Q: The target is a LuxR family regulatory protein from Thermoflexibacter ruber.

Target sequence: MLNPANPLTKTEQRIFEVIGSGIISNKAIGNRLSISQHTVKNHKENIKQKLKLTTCQELLELAVQSKQFSPEEKTEE

Starting nanobody, numbered sequentially along the chain: QVQLQESGGGLVQPGGSLRLSCAASGSTSSILFMGWYRQPPGKQREWVATIASSGRTYYADSVKGRFAISRDNAKNTVYLQMNDLKPEDTAVYYCNAQDDDDDSWGQGTQVTVSS

Co-folded model of the target and the binder:
């Protein structure tokens, strides 16, 4: 599952959470969060690097799993 | 551009089943994910299920075990088999197609689960 010391920035976390609701396209994420799709693209690359993922499918899978398994508050795992 | 045409919605009794279809046309070769979302009355649109181009499937917890998403590549069509339907499944169901950059949406099909 996710690293308990979550390496993502606040913005990266918000993008990751949006992806966990099944939204992967840069345009849709950007519209949802009011940021440019170019900025989303850069953040998604950073998220993949930090979480050691290579594909958008891996990113979607992990984000969906994390949302279904997410802690209620700031508790670990 | 990708165009999506949904079908299969309707009125069904609790415990019943319904199968939704979503036919994709246009520039379909770049699609990475197709899926279903729903908007219950008075609520925000929520994710239901997704199928990746690899064939891998993903489900929201609320439908896992009751709904099954599948794809017919020859027809560029994605299906949502909905079993054991409950009143809380009542919603407008939307088909969605995404690549890394863009997404497309259908117009929606109404599903009503009521006695």

A: All structures and changes in binding described here are predictions, not measurements.

Q: What does R56T do in the binder's CDR2?

A: It is predicted to improve binding and becomes the baseline. Arginine's salt bridge with target E61 gives way to a hydrogen bond from threonine to target Q57. Binder Y58 replaces S53 as another partner of Q57, and binder D61 gains a hydrogen bond to target Q68. The shorter side chain may let CDR2 settle better against this helix.

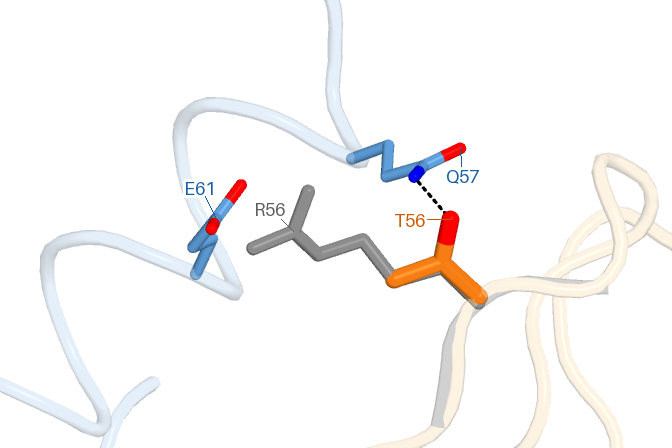
R56T, with the old side chain in gray, the new one in orange and target Q57 and E61 in blue. In every panel, a dashed line is a polar contact in that particular model; the text counts only contacts that most of the models share.

Q: And T56W at the same position?

A: The modelled interface deteriorates sharply. Tryptophan rests against target E61, but the hydrogen bonds from binder positions 56 and 58 to target Q57 disappear, as does that from binder D61 to target Q68. Added bulk seems a poor substitute for this polar network.

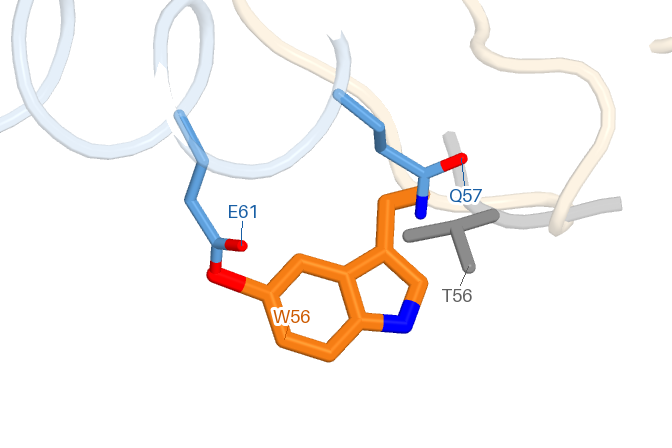
T56W beside target Q57 and E61.

Q: How about T56S together with D100E and D103E in CDR3?

A: This design is strongly disfavored by the calculation. Serine loses the bond to target Q57 and only grazes target E61. Binder E100 moves its salt bridge from target K44 to K48 and approaches the like charge of target E45, while position 103 stays peripheral. No single change can be blamed.

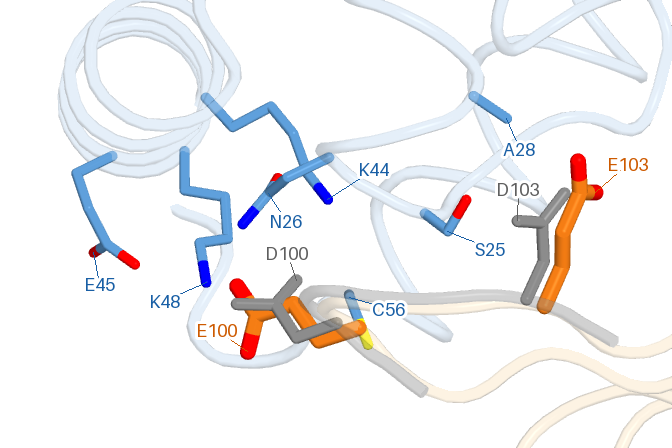
D100E and D103E with target S25, N26, A28, K44, E45, K48 and C56.

Q: What happens with Q98L in CDR3?

A: It is predicted to be very damaging. Glutamine hydrogen-bonds to the backbone of target G22, I24 and S25. Leucine keeps the packing against I24 but cannot make those bonds, and the binder shifts position. This exposed loop backbone probably suits a polar neighbor better.

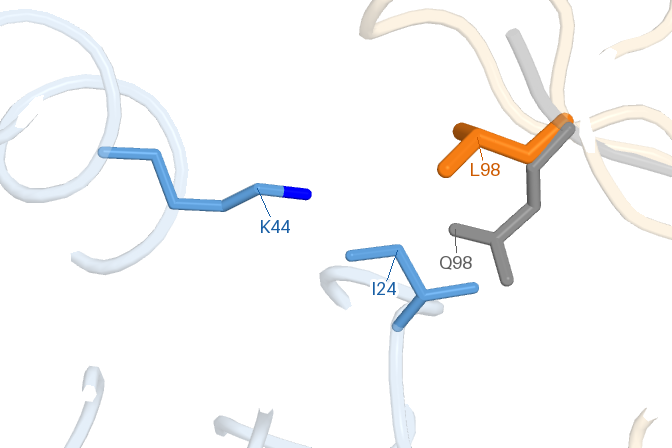
Q98L near target I24 and K44, with the old binder laid onto the new pose.

Q: What about D103N?

A: The calculation strongly disfavors it. Aspartate only brushes target S25, K27 and A28, whereas asparagine hydrogen-bonds to S25. Elsewhere, however, binder T56 and Y58 lose their bonds to target Q57, and binder D61 its bond to target Q68. Removing negative charge near K27 may matter, but the local contacts do not explain the result.

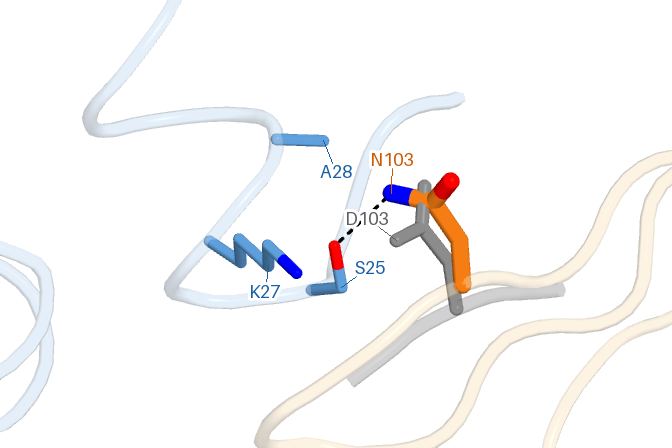
D103N beside target S25, K27 and A28.

Q: Suppose Q98N, D100E and D101E are made together?

A: The modelled interface improves, and all three changes enter the baseline. Binder N98 gives up glutamine's bonds to the target backbone. E100 retains a backbone bond to target N26 and the salt bridge with target K44. E101 still bonds to target N26 and K27 and adds a salt bridge with target K41, while binder D103 gains a bond to target S25. The longer reach at 101 plausibly helps, though this design does not isolate it.

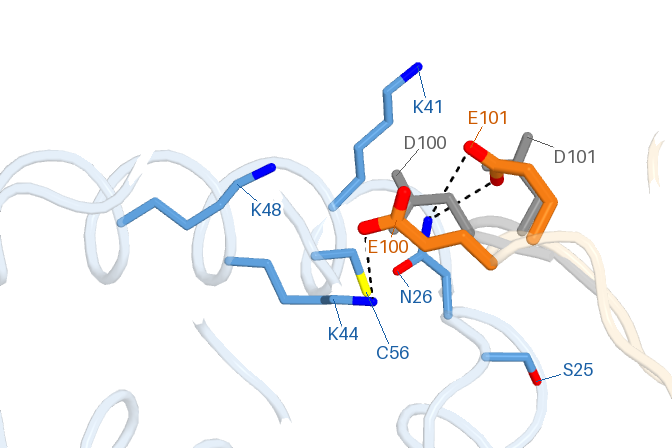
D100E and D101E with target S25, N26, K41, K44, K48 and C56.

Q: In CDR1, how does F33Y fare?

A: It is predicted to impair binding severely. Both rings lie against target I24, C56, Q57 and L60, and tyrosine adds a hydrogen bond to the Q57 backbone. Binder Y59 loses its backbone bond to target Q68. Burying a hydroxyl in this largely nonpolar patch may cost more than the new bond returns.

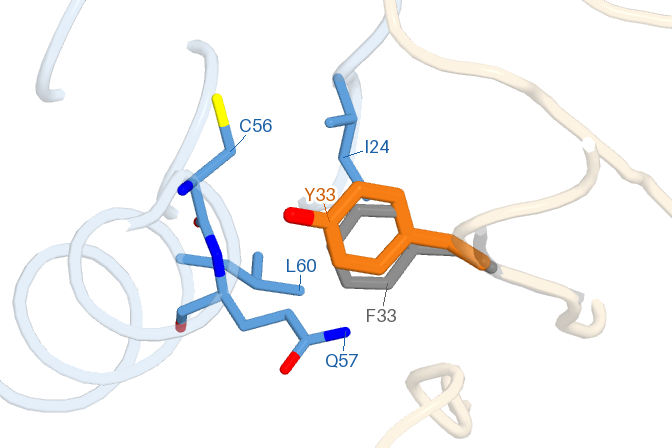
F33Y among target I24, C56, Q57 and L60.

Q: What if E101D restores the original aspartate?

A: The modelled interface deteriorates, so E101 stays. Aspartate keeps the hydrogen bonds to target N26 and K27 but loses the salt bridge with target K41. Binder E100 also picks up target K48 and comes close to the negative target E45. This single reversal supports the idea that glutamate's extra length is useful at 101.

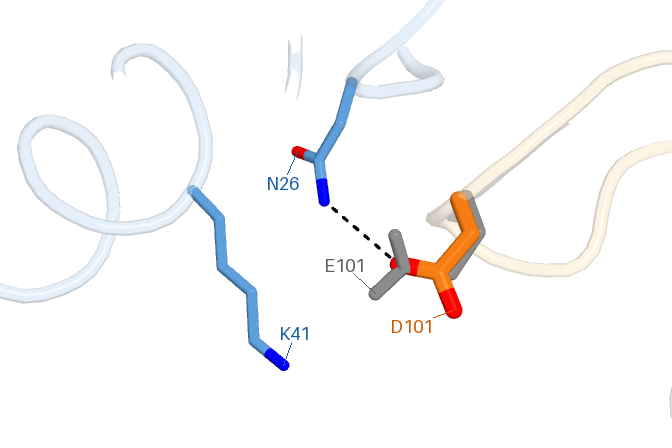
E101D with target N26 and K41.

Q: What comes of F33V?

A: It is heavily disfavored by the calculation. No reliable binding arrangement emerges, so valine's contacts are unknown. It is probably too small to cover target I24, C56, Q57 and L60 as phenylalanine does.

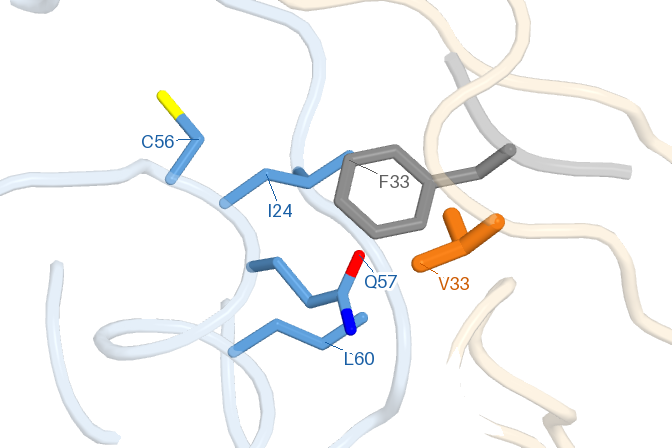
F33V with target I24, C56, Q57 and L60.

Q: And Y58L in CDR2?

A: This change is predicted to be tolerated, with essentially no gain or loss, and the baseline keeps tyrosine. Leucine drops the hydrogen bond to target Q57 yet still sits against target L60 and E61. That suggests packing matters more here than the hydroxyl does.

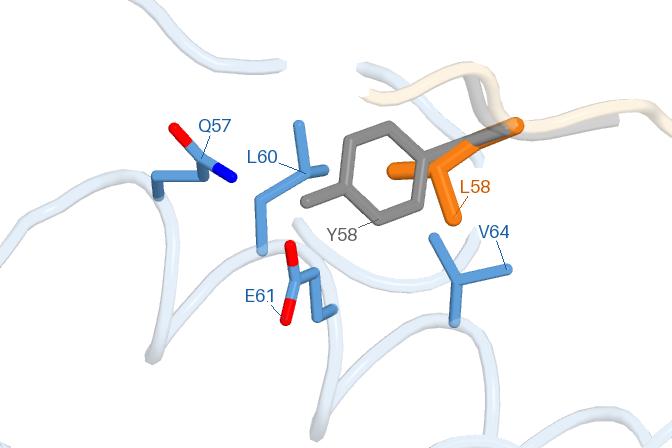
Y58L alongside target Q57, L60, E61 and V64.

Q: How does A52Y do in the same loop?

A: It is predicted to be highly damaging. Alanine tucks against target Q57, whereas with tyrosine the binder cannot be placed with confidence. There may simply be no room for a ring so near the helix.

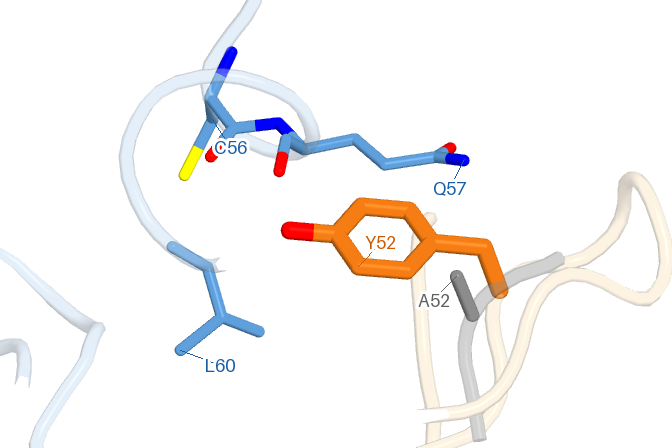
A52Y near target C56, Q57 and L60.

Q: And A52V?

A: Valine is predicted to impair binding, though less than tyrosine. It touches target Q57 as alanine does, but binder Y58 loses its hydrogen bond to that residue. Both changes at 52 fit a tight space in which the penalty grows with size.

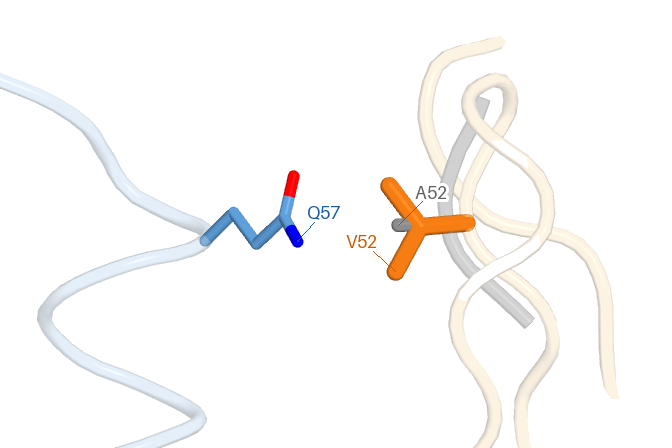
A52V next to target Q57.

Q: What is the effect of Y58H?

A: The modelled interface deteriorates greatly. Histidine lies against target L60, E61 and V64 but lacks tyrosine's bond to target Q57. Binder S54 and T56 also let go of Q57, although S53 gains a bond to it. Since leucine is tolerated, histidine's greater polarity and the disturbed neighbors are likelier causes than the missing hydroxyl.

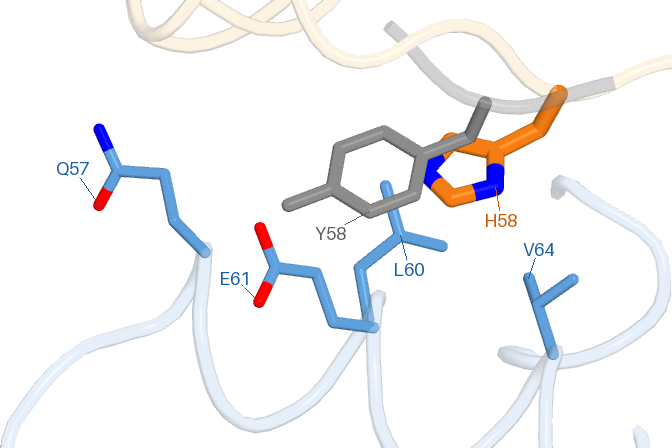
Y58H with target Q57, L60, E61 and V64.

Q: Back in CDR3, what about N98E?

A: The calculation disfavors it by a wide margin. Asparagine makes only light contact with target I24 and S25, and the glutamate design has no dependable placement. A negative side chain that cannot donate hydrogen bonds may sit badly beside this loop's backbone carbonyls.

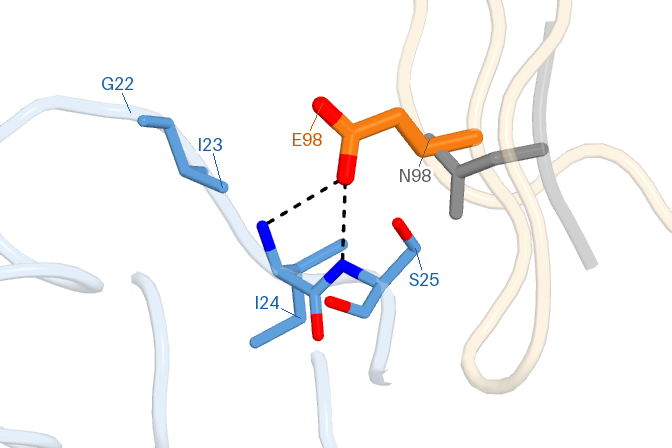
N98E beside target G22, I23, I24 and S25.

Q: What does L32K do in CDR1?

A: It is predicted to be advantageous and joins the baseline. Neither leucine nor lysine makes lasting contact with the target. Elsewhere, binder Y58 gains a hydrogen bond to target E61, and binder E100 loses its salt bridge with target K44. These contacts do not clearly explain the gain, which may be indirect.

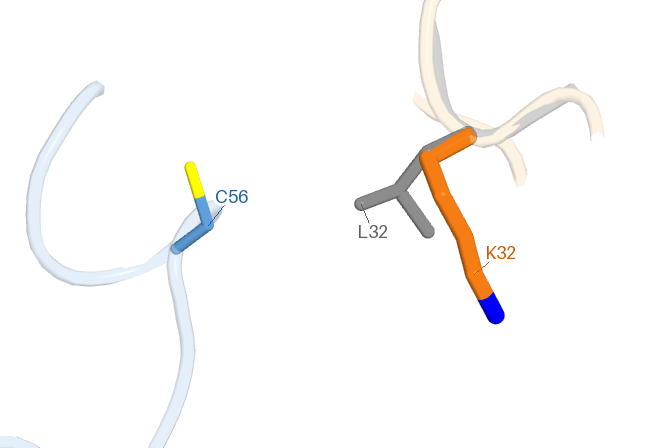
L32K with target C56.

Q: How about combining S54N in CDR2 with D102H and D103I in CDR3?

A: Together they are predicted to impair binding greatly. In the baseline, S54 hydrogen-bonds to target Q57, D102 forms a salt bridge with target K27, and D103 bonds to target S25. The new design yields no trustworthy complex. Losing two acidic residues near K27 could contribute, but the three effects cannot be separated.

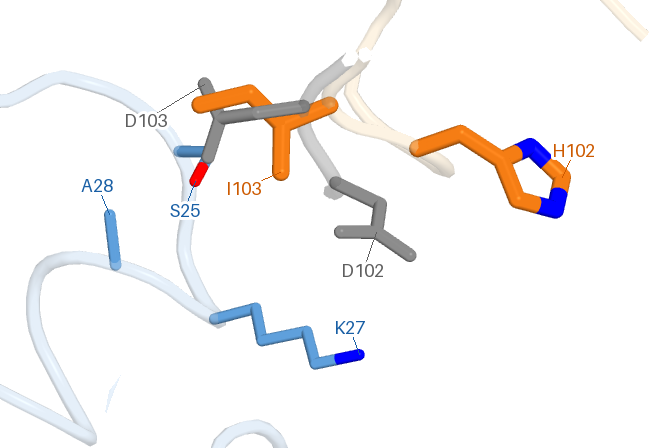
D102H and D103I near target S25, K27 and A28, with the variant laid onto the earlier design's pose.

Q: And D103F alone?

A: The modelled interface deteriorates markedly. Phenylalanine trades the hydrogen bond to target S25 for packing against target S25, K27 and A28. Binder E100 regains target K44, but the bonds from binder Y58 to target E61 and from binder D61 to target Q68 vanish. As with D103N, the lost charge may matter more than the added contact.

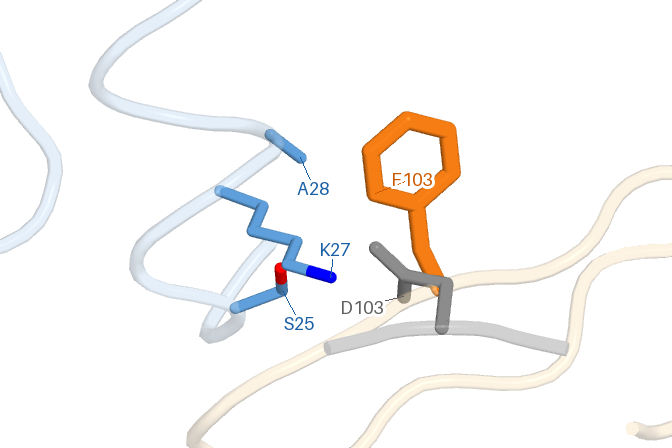
D103F against target S25, K27 and A28.

Q: What does A52Y do now that the binder carries K32?

A: It is again strongly disfavored by the calculation. Alanine's contact with target Q57 gives way to an uncertain placement of the whole binder, so K32 apparently does not relieve the presumed crowding.

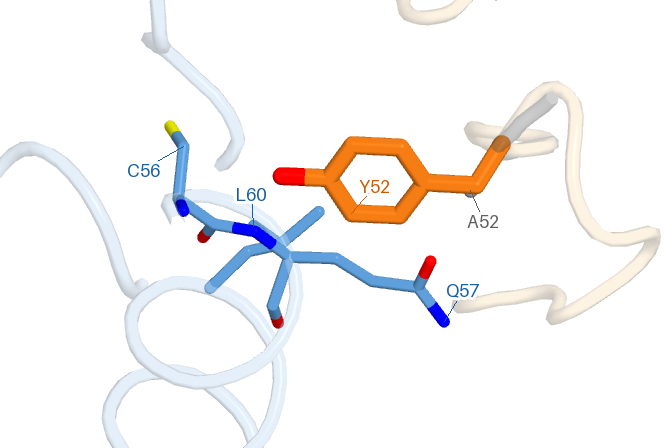
A52Y near target C56, Q57 and L60, with the variant laid onto the earlier design's pose.

Q: Which design is best overall?

A: The one carrying L32K, R56T, Q98N, D100E and D101E. It is predicted to bind far better than the starting nanobody, and its interface is modelled with confidence.

Final sequence: QVQLQESGGGLVQPGGSLRLSCAASGSTSSIKFMGWYRQPPGKQREWVATIASSGTTYYADSVKGRFAISRDNAKNTVYLQMNDLKPEDTAVYYCNANDEEDDSWGQGTQVTVSS

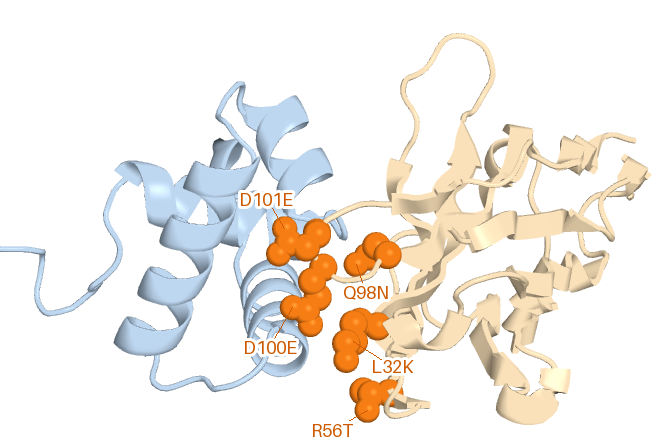
The whole final complex, with the target in pale blue, the binder in pale orange and side chains that differ from the start as orange spheres.

Q: So what does this target want from a binder?

A: The predictions favor a nonpolar aromatic ring at binder position 33, covering target I24, C56 and L60. Around target Q57 they favor a compact CDR2, with alanine at 52, hydrogen bonds from S54 and T56, and tyrosine or leucine at 58. The framework takes part too: Y37 and W47 meet the target around G22, while binder D61 and K64 bond to target Q68.

In CDR3, the favored pattern is a neutral amide at 98 followed by an acidic stretch. The backbones of E100 and E101 pair with target N26 and K27, E101 reaches target K41, D102 meets target K27, and D103 bonds to target S25. Away from direct contact, lysine is favored over leucine at binder position 32.

The calculations argue against extra bulk at 52, arginine or tryptophan at 56, tyrosine or valine at 33, histidine at 58, leucine or glutamate at 98, shortening E101, and removing the charge at 103, even where a replacement makes a new contact.